Side-chain substitutions in a minibinder against a Rhodobacterales UPF0102 protein

The target is UPF0102 protein GCM10011498_15350, from Rhodobacterales: MDRATTGKISFLKGQAAEGQVAQAYERNGFEIVDRRWKSKEGEIDLVARHKGKLYFIEVKASKTFETAVQQITPRQQKRIHNCALQYLAEKTGHLDVDCRFDAALVDSAGRIKILPGALLAA

The starting design is a 68-residue minibinder: MEKYKVIVRNKEDGTSKEIVLKDGEATIYMFDKNGEPYAVMDLEYSLGEKVAEDAEKDPKFETEKIDL

This is the structural model for those sequences.
């Protein structure tokens, strides 16, 4: 856990931030079932499962939570949604699976804010 | 729905969290071994209840329920 390293925004690689987010989910009983899952539609940063429900998680790192949330665009949301449909088809065989789309924001101090349902699903 | 908070302390690594259940929602505030906040998670109320229940059953955790 690295919250005290304030000058490290230049070192926030997608992998490092994703690892911190994955740990936060795991500490609350979620199982991380896939990382950086790729399809022709795009890539899902993390897929978690808890009590039969799937969580598709996009990690956005920036200096502040406010600037990180600005990285969530309608185009990216649509791409993630289409990628999640591919995931559901391939991994479960069902497209109508109970799921949620979360944005996980990481600031320059390494703090995490998880916004449930922030990536709308159709 | 009942309004309450559950404080969970991990005796093995010194981390902690506060699971706040109110207004039909659950919010989990997470703290490192030095007491510094490092994550906030919003969950459905019923899922937050389950996280709190699981922590109460696990002997590595010390829990305290506080009515709100």
């Amino acid at each position: 856990m690295d919250r005290a390293t304030t000058g490290k925004i230049s070192f926030l690689k997608g992998q490092a931030a994703e690892g911190q987010v994955a740990q936060a989910y795991e500490r609350n009983g979620f199982e991380i079932v896939d990382r950086r899952w790729k399809s022709k539609e795009g890539e899902i940063d993390l897929v978690a499962r808890h009590k039969g429900k799937l969580y598709f998680i996009e990690v956005k790192a920036s200096k502040t939570f406010e600037t990180a949330v600005q990285q969530i665009t309608p185009r990216q949301q649509k791409r993630i949604h289409n990628c999640a449909l591919q995931y559901l088809a391939e991994k479960t065989g069902h497209l109508d699976v109970d799921c949620r789309f979360d944005a996980a924001l990481v600031d320059s101090a390494g703090r995490i804010k998880i916004l449930p349902g922030a990536l709308l699903a159709a | 729905m009942e309004k309450y908070k559950v404080i969970v302390r991990n005796k093995e690594d010194g981390t902690s969290k506060e699971i706040v259940l109110k207004d039909g929602e659950a919010t989990i505030y997470m703290f490192d071994k030095n007491g510094e906040p490092y994550a906030v998670m919003d969950l459905e109320y019923s899922l937050g209840e389950k996280v709190a229940e699981d922590a109460e059953k696990d002997p590595k955790f010390e829990t305290e329920k506080i009515d709100l």

The binder's fourth strand pairs with a target strand at I112 and I114. Beside this pairing, the target presents a helix carrying A24, Y25, R27 and N28, followed by F30 in a loop. Its H50, Y55 and positively charged K51, K53 and R100 lie nearby.

All structures and binding outcomes described here are computed, and none has been measured. Each variant is made from and compared with the reference, the best design so far. Residues belong to the binder unless assigned to the target.

What does K17I do to the starting design? K17, on the second strand, hydrogen bonds to target N28 and to the backbone of target R27. The variant is predicted to bind far more weakly, and it cannot be placed reliably on the target. An isoleucine side chain cannot donate hydrogen bonds, so a tie to the target helix is probably lost.

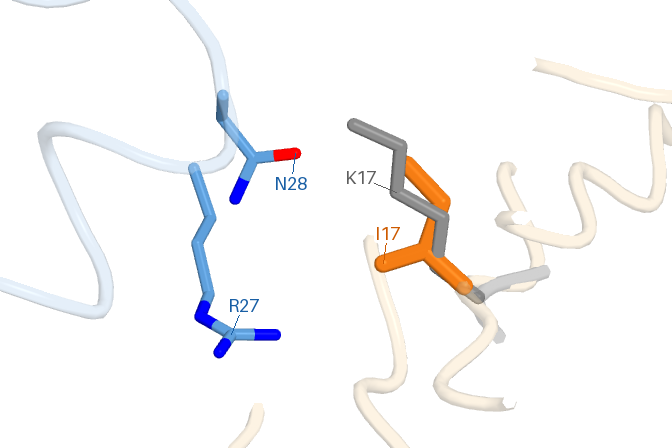
K17I is laid onto the reference pose near target R27 and N28, with the old side chain gray, the new one orange and target residues blue. Here and below, any dashes link polar atoms that lie close in one sampled model; the discussion ignores those that don't recur across predictions.

How do V40S and E44I fare together? On the fourth strand, V40 pairs its backbone with target I112 and I114, while E44 forms salt bridges with target K53 and R100. The pair is predicted to impair binding severely, leaving the binding geometry uncertain. Serine favors strands less than valine does, and isoleucine removes the negative charge, so either could be responsible.

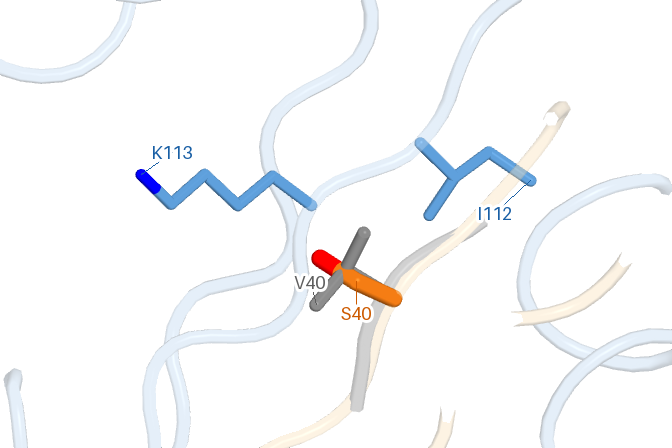
V40S is shown with target I112 and K113.

What follows from L43F? L43, also on the fourth strand, rests against target F30. This substitution is predicted to improve binding, and the variant becomes the reference. F43 reaches target Y25 as well as F30, while M41 gains contact with target A24 and A39 loses contact with target I112. The larger side chain probably covers this aromatic patch more fully.

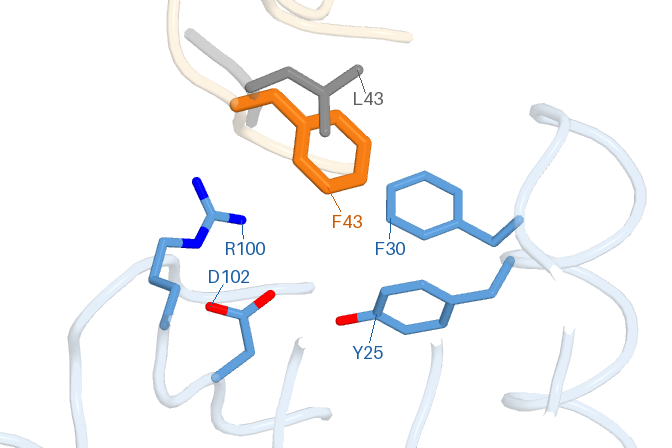
L43F is shown among target Y25, F30, R100 and D102.

What happens when Y38V is combined with L47W? Y38 pairs its fourth-strand backbone with target I112, and L47, on the binder's helix, lies against target F30 and Y55. The result is a much poorer predicted binder with no dependable placement. Tryptophan may crowd the interface, or valine may offer too little surface, but the effects cannot be separated.

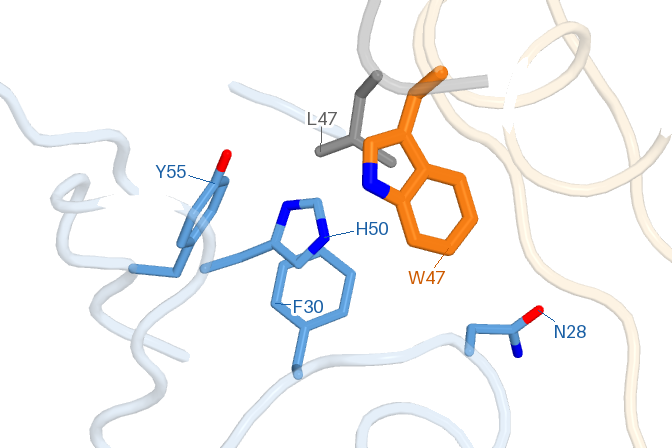
L47W appears beside target N28, F30, H50 and Y55.

What comes of pairing M30Q with F43L? M30, on the third strand, lies against target A24 and R27, and F43 touches target Y25 and F30. The variant is predicted to bind more weakly, and its position on the target is unclear. Returning to leucine undoes the earlier gain and could be enough to explain the result, so the effect of the more polar glutamine is unknown.

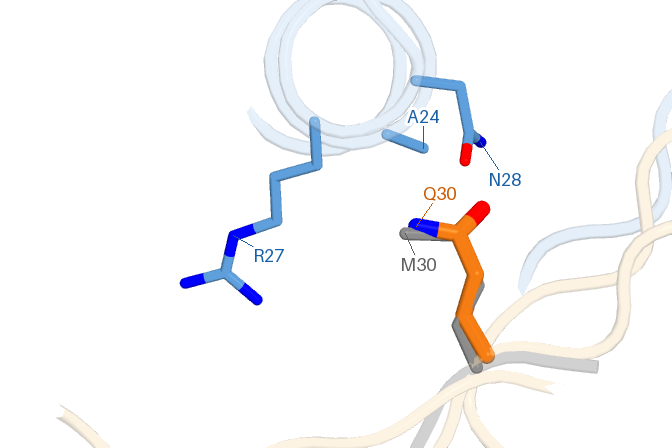
M30Q is shown with target A24, R27 and N28.

How does the design respond to M41E? M41 extends from the fourth strand to target A24, Y25 and I114. Predicted binding is far weaker, and the new contacts cannot be assigned. A likely reason is the cost of taking a charged group out of water and setting it against a largely nonpolar surface.

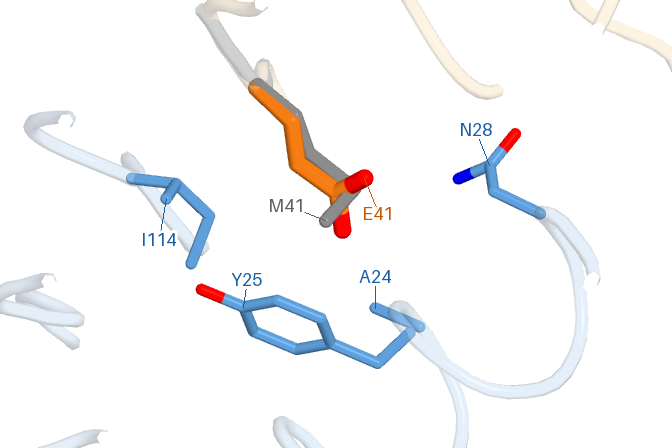
M41E is overlaid on the reference pose among target A24, Y25, N28 and I114.

What is the effect of M30R? The methionine being replaced covers target A24 and R27 from the third strand. This substitution is predicted to impair binding greatly, and no reliable arrangement of the complex emerges. Arginine would bring a positive charge close to target R27 and suits the small nonpolar A24 less well, and both may contribute.

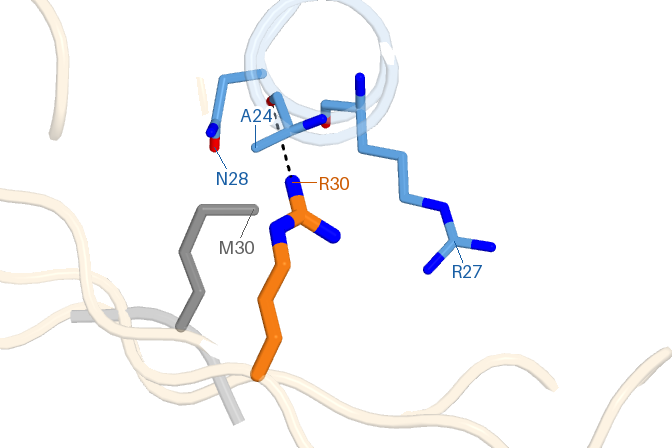
M30R appears next to target A24, R27 and N28.

Where does E44K leave the design? In the reference, E44 reaches from the fourth strand to form salt bridges with target K53 and R100. The variant is a poorer predicted binder. K44 sits close to target K53, so attraction has probably turned into repulsion. The salt bridge between loop residue D13 and target R27 also disappears.

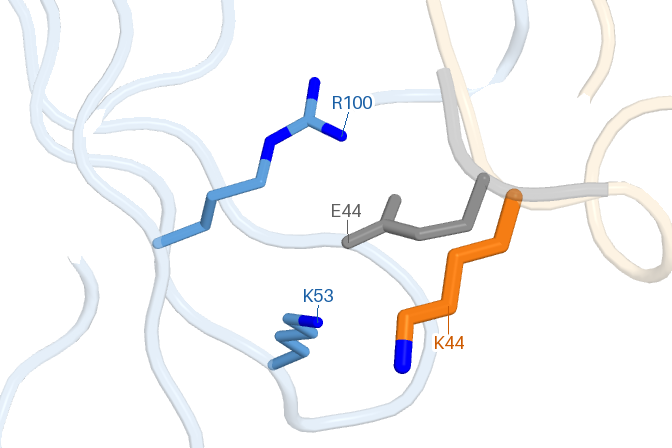
E44K is shown with target K53 and R100.

How does a variant carrying I28R and F43N compare? I28, on the third strand, rests on target N28, while F43 meets target Y25 and F30. It is predicted to bind much more weakly, with no trustworthy geometry to inspect. Asparagine gives up the aromatic surface, and arginine adds a long, charged side chain by the target helix. Either change, or both, may be at fault.

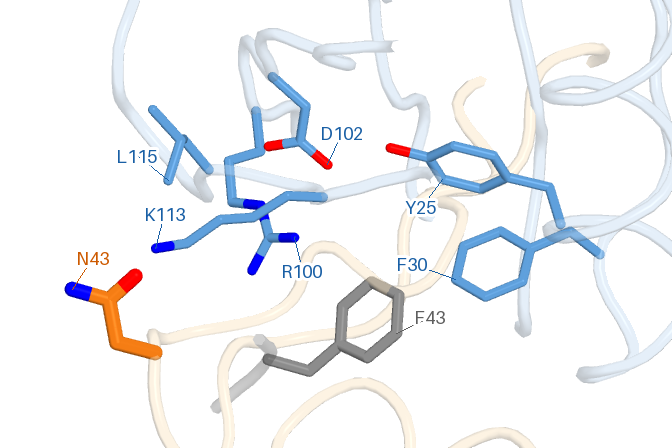
F43N is laid onto the reference pose with target Y25, F30, R100, D102, K113 and L115.

What does M41H bring? Here again the starting point is the methionine that touches target A24, Y25 and I114. The result is a far poorer predicted binder whose contacts remain uncertain. Histidine is more polar and less flexible than methionine. Taken with M41E, this suggests that the site prefers a nonpolar side chain that can adapt to its shape.

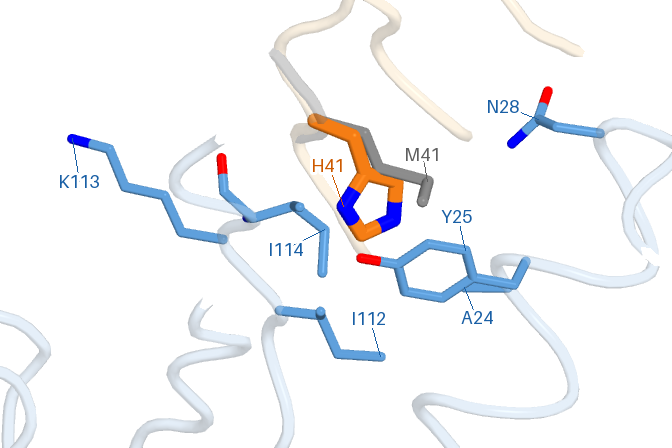
M41H is overlaid on the reference pose near target A24, Y25, N28, I112, K113 and I114.

What happens with Y38W and D42L together? Both lie on the fourth strand, where Y38 pairs its backbone with target I112 and D42 touches target P116. The variant is predicted to bind far more tightly and becomes the reference, adding both substitutions to L43F. W38 keeps the backbone pairing and spreads its rings over target Q23, A24, R27 and I112. L42 lies against target L115, pairs its backbone with target I114 and makes a backbone hydrogen bond to target R100. V40 also gains contact with target K113. Broader packing and longer strand pairing probably both help, though neither substitution can be credited alone.

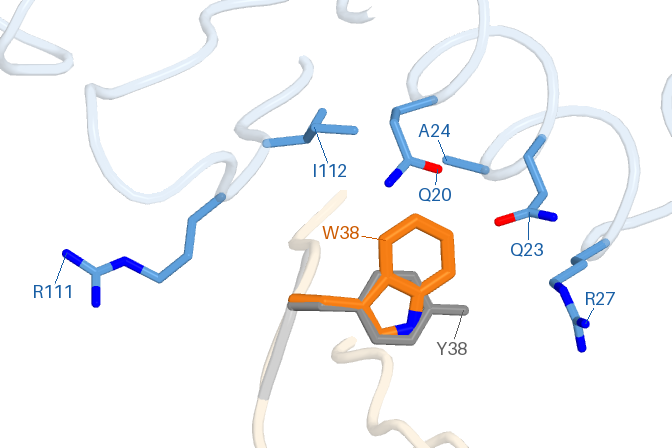
Y38W is shown among target Q20, Q23, A24, R27, R111 and I112.

How does L47D fare? In this reference, L47 on the binder's helix contacts target F30 and H50. The substitution is predicted to impair binding severely. D47 hydrogen bonds to target Y55, and V51 reaches target N28, but V40 loses contact with target K113 and F43 with target R100. One hydrogen bond probably cannot repay the cost of placing a charge beside the nonpolar ring of target F30.

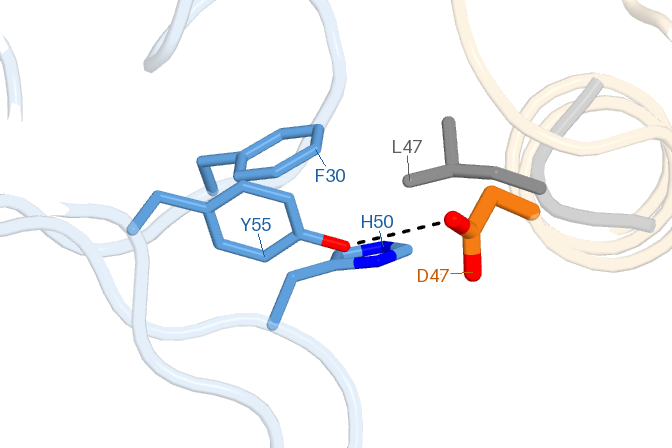
L47D appears beside target F30, H50 and Y55.

What results from D54E? D54, further along the binder's helix, forms a salt bridge with target K51. The variant is predicted to bind more weakly. E54 keeps that salt bridge and adds a hydrogen bond to target H50, so its own contacts do not explain the outcome. Elsewhere F43 loses contact with target Y25, which may mean that the longer side chain shifts the binder.

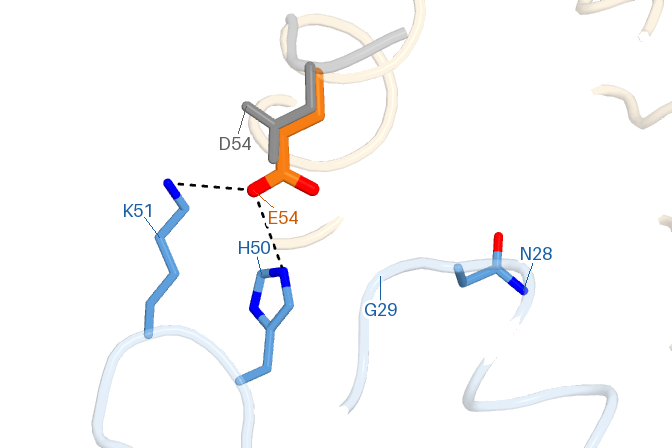
D54E is shown with target N28, G29, H50 and K51.

How does the design respond to L47T? The leucine is still the one resting against target F30 and H50. This variant is a better predicted binder and becomes the reference. T47 only grazes target F30, H50 and Y55, while V51 gains contact with target N28. A smaller side chain may let the helix settle against the target. L47D gains the same V51 contact, however, so threonine's lack of charge probably matters too.

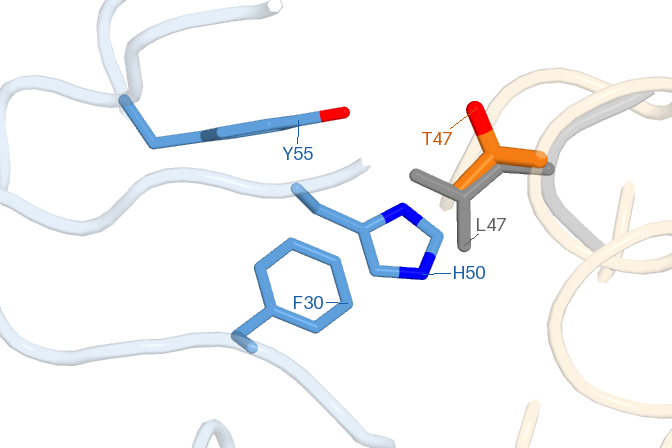
L47T is shown near target F30, H50 and Y55.

What does F43I do? By now F43 contacts target Y25, F30, Y55 and R100. Predicted binding is essentially unchanged, and the reference keeps its phenylalanine. I43 makes only a glancing contact with target R100, while M41 gains target F30 and loses target A24. The methionine may partly fill in for the missing ring, but the contacts do not fully explain why so little changes.

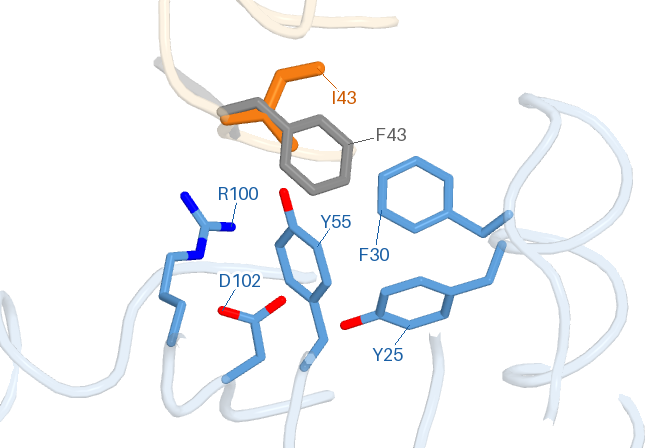
F43I appears among target Y25, F30, Y55, R100 and D102.

What is the effect of F43Y? It adds a hydroxyl to the ring that lies among target Y25, F30, Y55 and R100. The variant is predicted to bind far more weakly and cannot be positioned with any certainty. Since the smaller isoleucine is tolerated, the likely problem is a polar tip that finds too little room or no suitable hydrogen-bond partner.

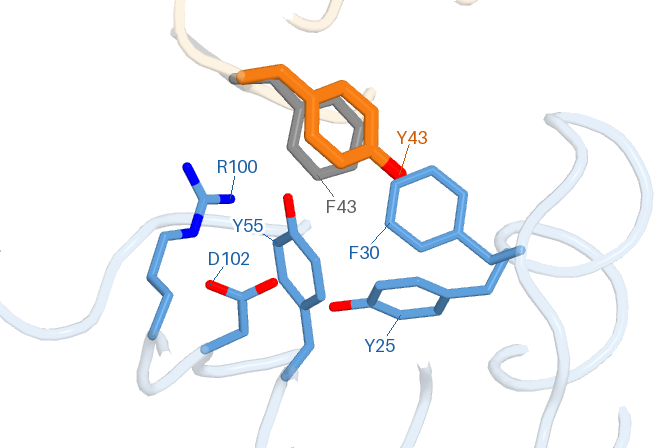
F43Y is laid onto the reference pose among target Y25, F30, Y55, R100 and D102.

The best design overall carries Y38W, D42L, L43F and L47T, and it is predicted to bind far more tightly than the starting design. Its sequence is: MEKYKVIVRNKEDGTSKEIVLKDGEATIYMFDKNGEPWAVMLFEYSTGEKVAEDAEKDPKFETEKIDL

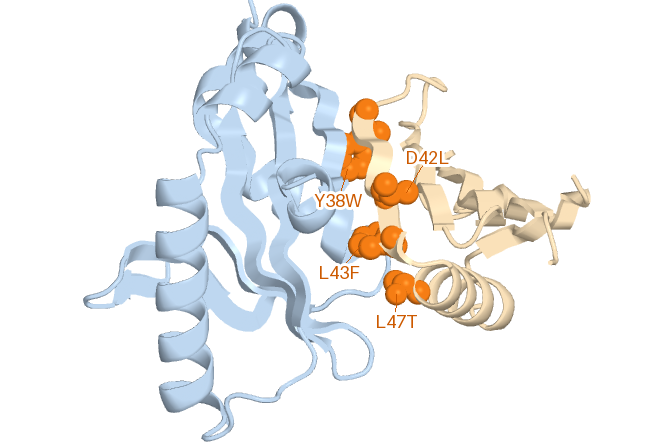
The whole final complex is shown with the target pale blue, the binder pale orange and the side chains that differ from the start as orange spheres.

Against this target, the predictions favor a strand that pairs with target I112 and I114 through the backbones of positions 38, 40 and 42 and carries largely nonpolar side chains. Tryptophan at 38 and leucine at 42 are favored as a pair, and methionine at 41 suits target A24, Y25 and I114. Position 43 does well with phenylalanine against target Y25 and F30, with isoleucine about equal in the final design. On the binder's helix, the small, uncharged threonine is preferred at 47.

Around this core, the predictions favor keeping K17 for its hydrogen bonds to the target helix, M30 against target A24 and R27, and acidic residues facing the target's lysines: E44 toward K53, and aspartate rather than glutamate at 54 toward K51. They argue against isoleucine at 17, positive charge at 30 or 44, polar or charged side chains at 41, tyrosine at 43 and negative charge at 47.